Designing a minibinder for a DUF538 protein

The target is a DUF538 domain-containing protein from Petrosaviidae.

Target sequence: MASQTIESYREGAEIVRGDALCKKKSIELLEELNLPKGLFPLEDIEEFGYNRAVGFVWLVQKKKREHTFKKIKQVVSYAAEVTAFVEKGKLKKVMGVKVRELLLWLTVVEVFIEDATIGKITFKTSTGYPIAFMFLRSTLESKEREMQLRKRKIKEFLN

Starting binder: SEYARIRDEQIARARQIADPDVRAALIRNLRRIAAEAEASGDPERVVRAKLREAVRMFPRYRRMGFSNEQVDRKMRIQFMSLRELDEAFQ

Here is the predicted structure of the unmutated complex.
Amino acid sequence: MASQTIESYREGAEIVRGDALCKKKSIELLEELNLPKGLFPLEDIEEFGYNRAVGFVWLVQKKKREHTFKKIKQVVSYAAEVTAFVEKGKLKKVMGVKVRELLLWLTVVEVFIEDATIGKITFKTSTGYPIAFMFLRSTLESKEREMQLRKRKIKEFLN
Amino acid sequence: SEYARIRDEQIARARQIADPDVRAALIRNLRRIAAEAEASGDPERVVRAKLREAVRMFPRYRRMGFSNEQVDRKMRIQFMSLRELDEAFQ
């Protein structure tokens, strides 16, 4: 087990067991940190732990799994034990997460979101290679985009 | 047009790149990103951010050893539609 680190942070941690409760707690923590709710798409989760005093989180699933984020066409591998230190908008010293790039698995060491008008989430790998995705951060910007599309359709109709 | 003006600003920056193969490939990407953003109705600030990121990252990926073709493919993966961006905040 990666488990020596996990064991050293058990005292004082909130620990829950069972897939449904672990999923709920992991989503709640991600929301608190202003990170995407779907960042940890683990299954058959046996344990979730969060030591708030030091900002250390762990998730234990029954076995390693790969997940495909279809909308960004990104394959990510999650080990049986996934751990990280957390801050608002950031996961540091990530363990147990790899991204697929160009037939290789790259180890993820940080995940962070930039607090700007345009949302940008970055996966920093152990080689220094970053993988980033840009997002709209608010429903207002989505509505602006819909309005611009409507204006363009009207312009095309009149011409 | 708005999109064409934003695109041309970033193409001007891309023209500073000395390697002609990298320069040509990046310019093709900037044109593609701008065209896709126009079709998606991205706000100006979003289009500018996407194009600036491409200009910044394309040479870095090349220095890491990726070919122009590999970076072209990577640039498509990194830039999402408005619908995909909305779902990231659900």

All structures and effects on binding described here come from computer predictions, not from measurements.

The first design swaps aspartate 42 to glutamate and methionine 80 to leucine, and is predicted to strengthen binding. Both are loop positions. Residue 42 has no stable contact either way, while residue 80 leaves the target's Ile72 and only grazes Lys71 and Met134. The gain may come from nearby adjustments, including a new backbone hydrogen bond between binder Leu82 and target Leu136. This design becomes the reference.

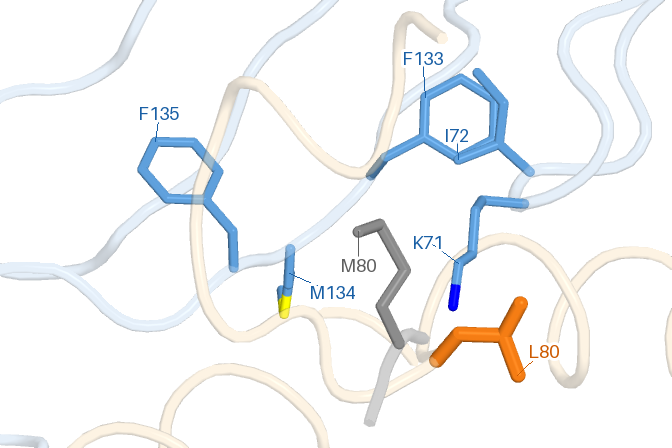
Methionine 80 to leucine near target Lys71, Ile72 and Met134, with the old side chain gray, the new one orange and the target's residues blue. These views use one predicted model apiece and draw its polar contacts as dashes; the text counts only contacts that most of the models share.

Swapping phenylalanine 66 to leucine and phenylalanine 79 to valine, both in loops, gives a better predicted binder. Leu66 keeps the ring's contacts with target Leu102 and Tyr129. Val79 reaches the target's Phe135 and Leu136 as well as Met134. The binder also shifts, and its Leu80 forms a backbone hydrogen bond with Met134. Smaller hydrophobic side chains may let it settle closer. Both swaps join the reference.

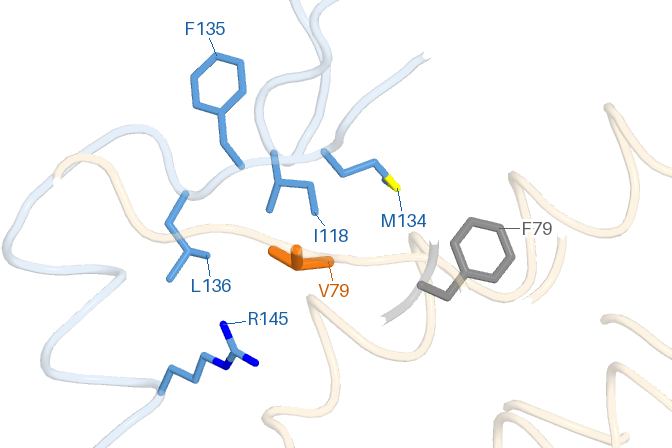
Phenylalanine 79 to valine beside target Met134, Phe135 and Leu136, with the old binder overlaid on the new pose.

Glycine 41 to aspartate with methionine 57 to glutamate is predicted to be deleterious. Loop residue 41 loses its faint contact with target Gln148, Leu149 and Arg152. In the binder's third helix, residue 57 trades packing against target Pro130 for a salt bridge with Lys120. An exposed charge pair may be worth less than that nonpolar contact, though either swap could be responsible. The reference stays.

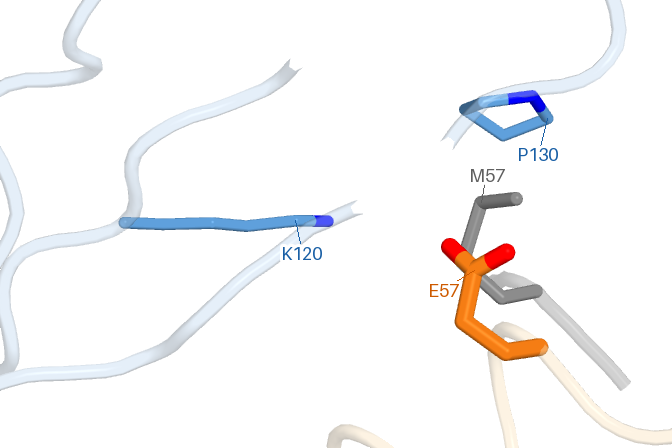
Methionine 57 to glutamate, with target Lys120 and Pro130.

For lysine 74 to glutamate with phenylalanine 89 to asparagine, the predicted effect is strongly negative. The model cannot place this binder reliably, so only the old contacts offer clues. Lys74, in the fourth helix, pairs with target Glu101, which a glutamate would probably repel. Phe89, near the binder's end, fills a hydrophobic pocket lined by target Pro36, Gly38, Leu39, Phe69, Ile72, Phe123 and Phe133, a poor setting for a small polar amide. Neither swap is kept.

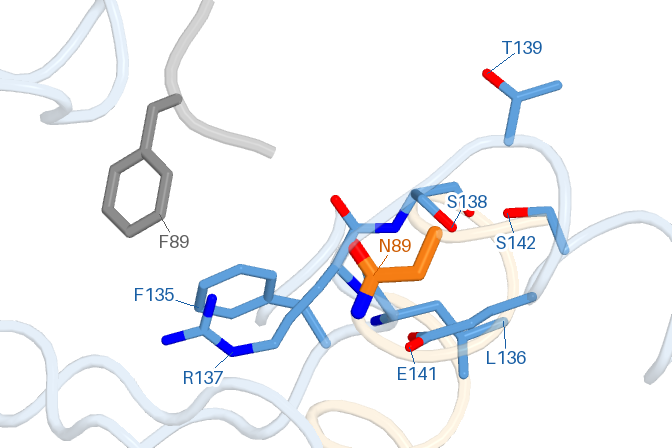
Phenylalanine 89 to asparagine, overlaid on the earlier design's pose, with target Phe135 to Thr139, Glu141 and Ser142.

Phenylalanine 89 to tyrosine on its own is predicted to weaken binding sharply, and is dropped. Adding just a hydroxyl leaves the binder without a dependable pose. The target's pocket probably lacks either the room or a hydrogen-bonding partner for it.

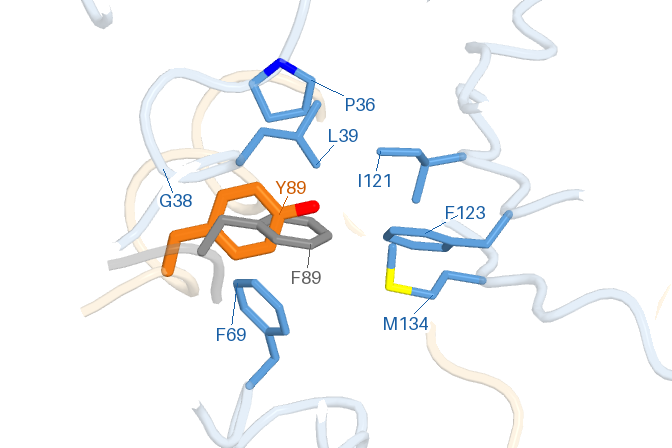
Phenylalanine 89 to tyrosine, with target Pro36, Leu39, Phe69 and Phe123.

Combining leucine 66 to aspartate with phenylalanine 89 to tyrosine yields a much poorer predicted binder, again of uncertain placement. Aspartate would put a charge where leucine lies against target Leu102 and Tyr129. Since the tyrosine does such damage alone, this design says little about position 66. The reference is unchanged.

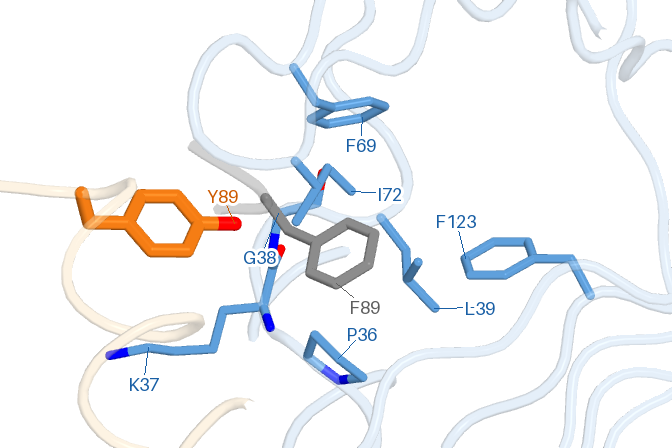
Phenylalanine 89 to tyrosine, overlaid on the earlier design's pose, with target Pro36, Leu39, Phe69 and Ile72.

Glycine 41 to lysine and proline 43 to lysine are together predicted to be highly deleterious, and no reliable complex emerges. In the reference, Pro43 rests on target Arg145 and Gly41 lies near Arg152. Lysines could be repelled by these arginines, and losing both glycine and proline may reshape the loop. The pair is discarded.

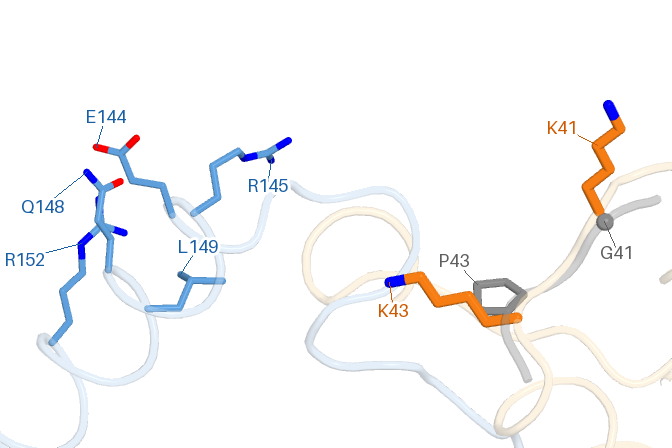
Glycine 41 and proline 43 to lysine, facing target Arg145, Gln148 and Arg152.

Arginine 83 to glutamate, in the fifth helix, is predicted to be beneficial. Neither side chain holds a lasting contact, so there is no direct explanation. Next door, binder Leu82 gains a backbone hydrogen bond to target Ser142, although binder Lys50 moves near the like-charged Arg145. The glutamate might help by stabilizing the start of its helix. It enters the reference.

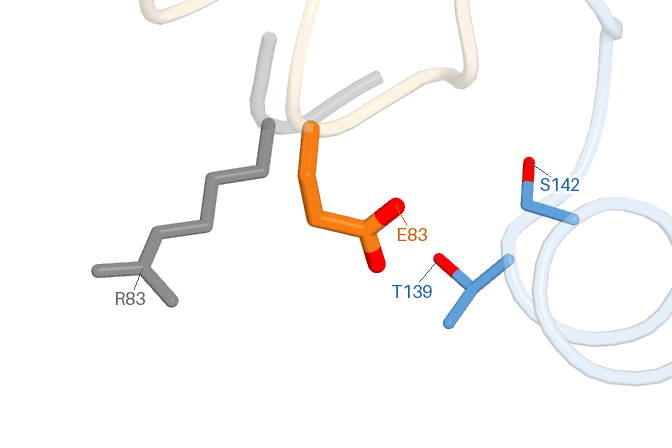
Arginine 83 to glutamate near target Thr139 and Ser142.

With leucine 80 back to methionine and leucine 82 to tyrosine, the predicted effect is positive. Met80 keeps leucine's packing on target Phe135 and its backbone hydrogen bonds with Met134 and Leu136. Tyr82, in the fifth helix, covers the target's Arg137, Ser138 and Thr139, where leucine packed only against Ser138. Binder Glu83 now hydrogen-bonds to Thr139, and binder Arg45 pairs with target Glu144. The broader ring is a plausible cause, though it is not tested alone. This is the new reference.

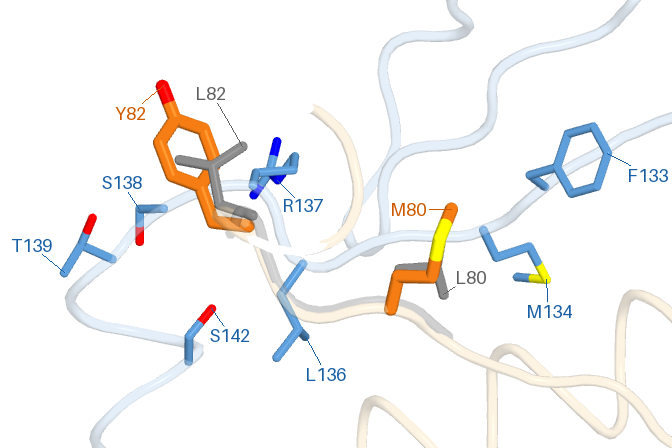
Leucine 80 to methionine and leucine 82 to tyrosine along target Met134 and Leu136 to Thr139.

Glutamine 78 to methionine is predicted to weaken binding greatly. This loop residue goes from brushing target Met134 to forming a backbone hydrogen bond with it. Elsewhere, however, binder Gly41 loses its hydrogen bond to target Gln148, and binder Glu42 lets go of Arg145 and Leu149. The local gain seems to come at the expense of that other loop, and the swap is not kept.

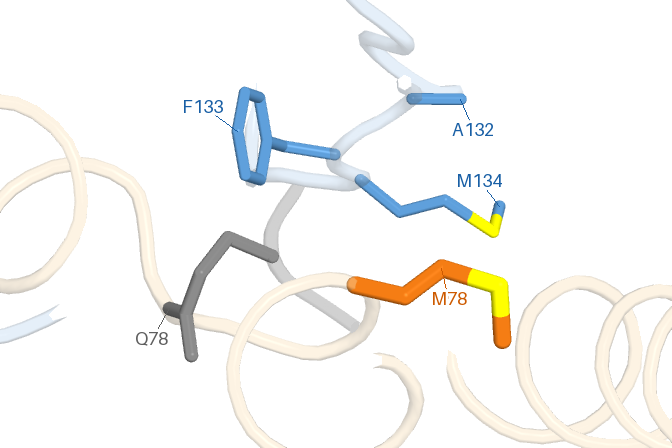
Glutamine 78 to methionine by target Ala132, Phe133 and Met134, with the old binder overlaid on the new pose.

Methionine 64 to alanine plus valine 79 to aspartate makes a far poorer predicted binder, which the model cannot position with confidence. Alanine would remove most of the third helix's packing at position 64 against target Tyr129 and Pro130. Aspartate would press a charge against the hydrophobic Met134, Phe135 and Leu136. Either could be costly, and the reference stands.

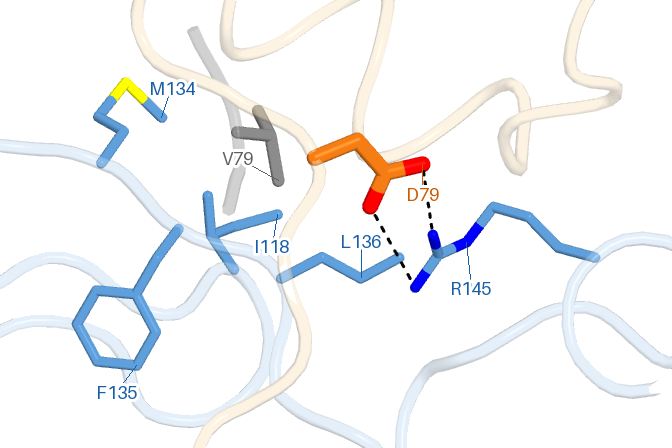
Valine 79 to aspartate, with target Ile118, Met134, Phe135 and Leu136.

Glutamine 70 to aspartate with glutamine 78 to lysine is predicted to be neutral. Asp70, in the fourth helix, makes firmer contact with target Leu102, while Lys78 skims Met134 just as glutamine does. These peripheral positions appear to tolerate these charged side chains. The reference remains as it is.

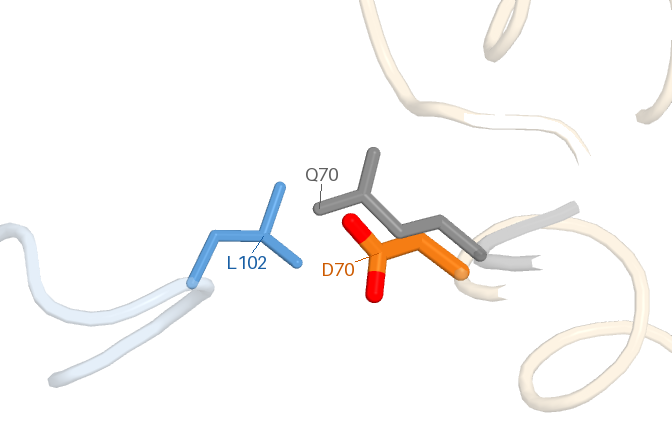
Glutamine 70 to aspartate beside target Leu102.

For glycine 41 to aspartate with phenylalanine 89 to leucine, the predicted effect is very negative. Leu89 still touches target Pro36, Gly38 and Phe69, but no longer reaches Leu39, Ile72 or Phe123, suggesting an underfilled pocket. Residue 41 loses its backbone hydrogen bond to target Gln148, and neighboring Glu42 loses its contacts too. With two sites disturbed, the cost cannot be assigned to one. Both swaps are dropped.

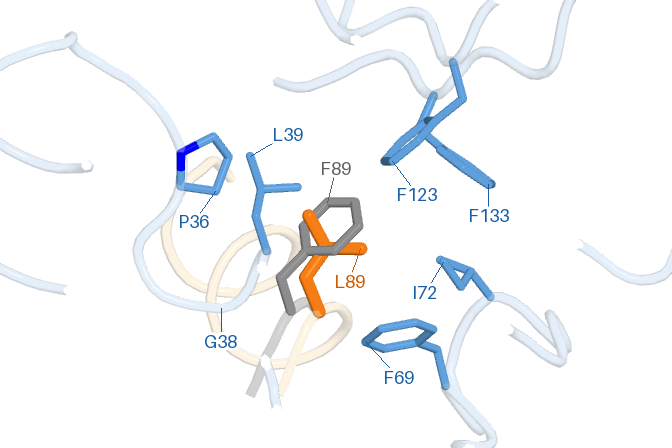
Phenylalanine 89 to leucine among target Pro36, Leu39, Phe69, Ile72 and Phe123.

Leucine 66 to isoleucine with leucine 85 to alanine is predicted to be severely deleterious, leaving no trustworthy pose. Alanine is probably too short to replace Leu85, which reaches from the fifth helix to target Phe135. Isoleucine's different branching could also fit poorly against target Leu102 and Tyr129. The reference keeps both leucines.

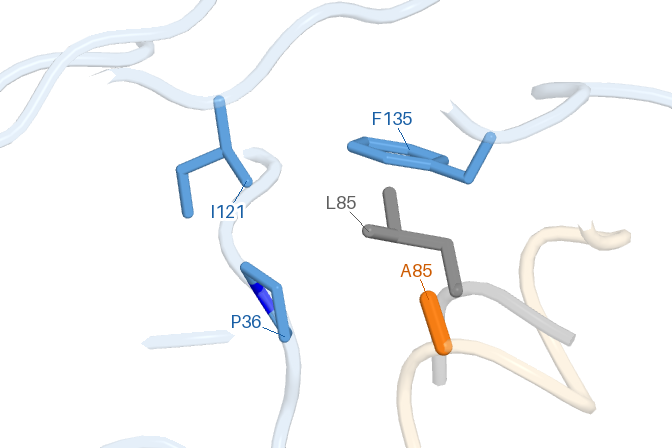
Leucine 85 to alanine, with target Pro36, Ile121 and Phe135.

Swapping aspartate 86 and glutamate 87 to arginine, both in the fifth helix, is predicted to weaken binding. Residue 86 loses light contact with target Pro36 and Lys37, residue 87 loses its salt bridge with Lys71, and the binder's loop around Gly41 loosens. Acidic side chains likely suit these target lysines better, and they stay in the reference.

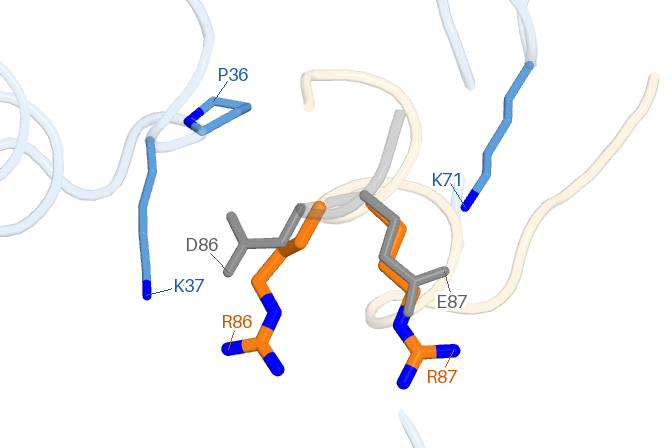
Aspartate 86 and glutamate 87 to arginine near target Pro36, Lys37 and Lys71.

Tyrosine 82 to glutamine with glutamate 83 to histidine gives a much poorer predicted binder. Gln82 finds target Phe135 and hydrogen-bonds to Leu136 and Arg137, but gives up the ring's packing across Arg137 to Thr139. His83 loses the hydrogen bond to Thr139, and contacts around binder Gly41 fall away again. The new polar contacts apparently fail to compensate, and neither swap is kept.

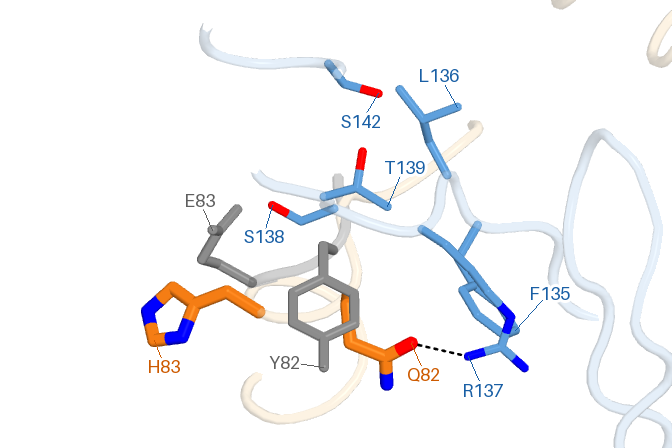
Tyrosine 82 to glutamine and glutamate 83 to histidine along target Phe135 to Thr139 and Ser142.

The best design overall is the reference that gained Tyr82. It differs from the start at Glu42, Leu66, Val79, Tyr82 and Glu83, and is a far better predicted binder with a confidently modelled interface.

Final binder: SEYARIRDEQIARARQIADPDVRAALIRNLRRIAAEAEASGEPERVVRAKLREAVRMFPRYRRMGLSNEQVDRKMRIQVMSYEELDEAFQ

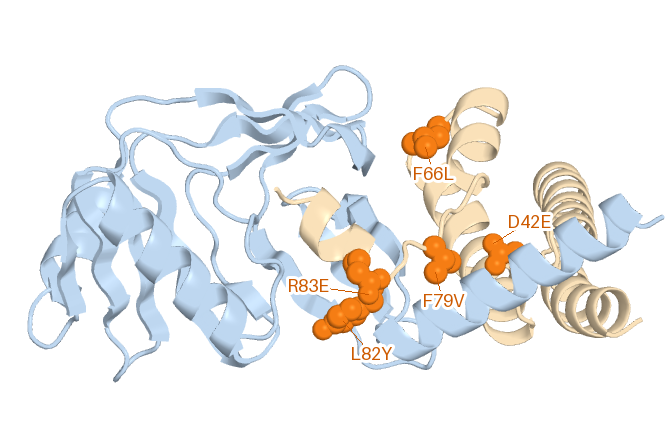
The final complex, with the target pale blue, the binder pale orange and side chains that differ from the start as orange spheres.

For this target, the predictions favor phenylalanine at binder position 89 in the pocket around Leu39, Phe69 and Phe123, where even tyrosine fares badly. Along the target's Met134 to Thr139, they favor a compact hydrophobe at 79, backbone pairing at 80, a broad ring at 82 and leucine at 85. The binder's Met57, Met64 and Leu66 provide nonpolar cover for target Leu102, Tyr129 and Pro130. Many of these preferences rest on paired swaps and remain tentative.

Around that core, the predictions favor binder Glu42 facing target Arg145, Lys74 facing Glu101, Glu87 facing Lys71 and Glu83 beside Thr139, with Gly41 and Pro43 left intact. They argue against putting charges on the hydrophobic patches, shrinking the side chains at 85 and 89, placing positive residues opposite the target's lysines and arginines, and gaining a local contact at the cost of the loop around Gly41.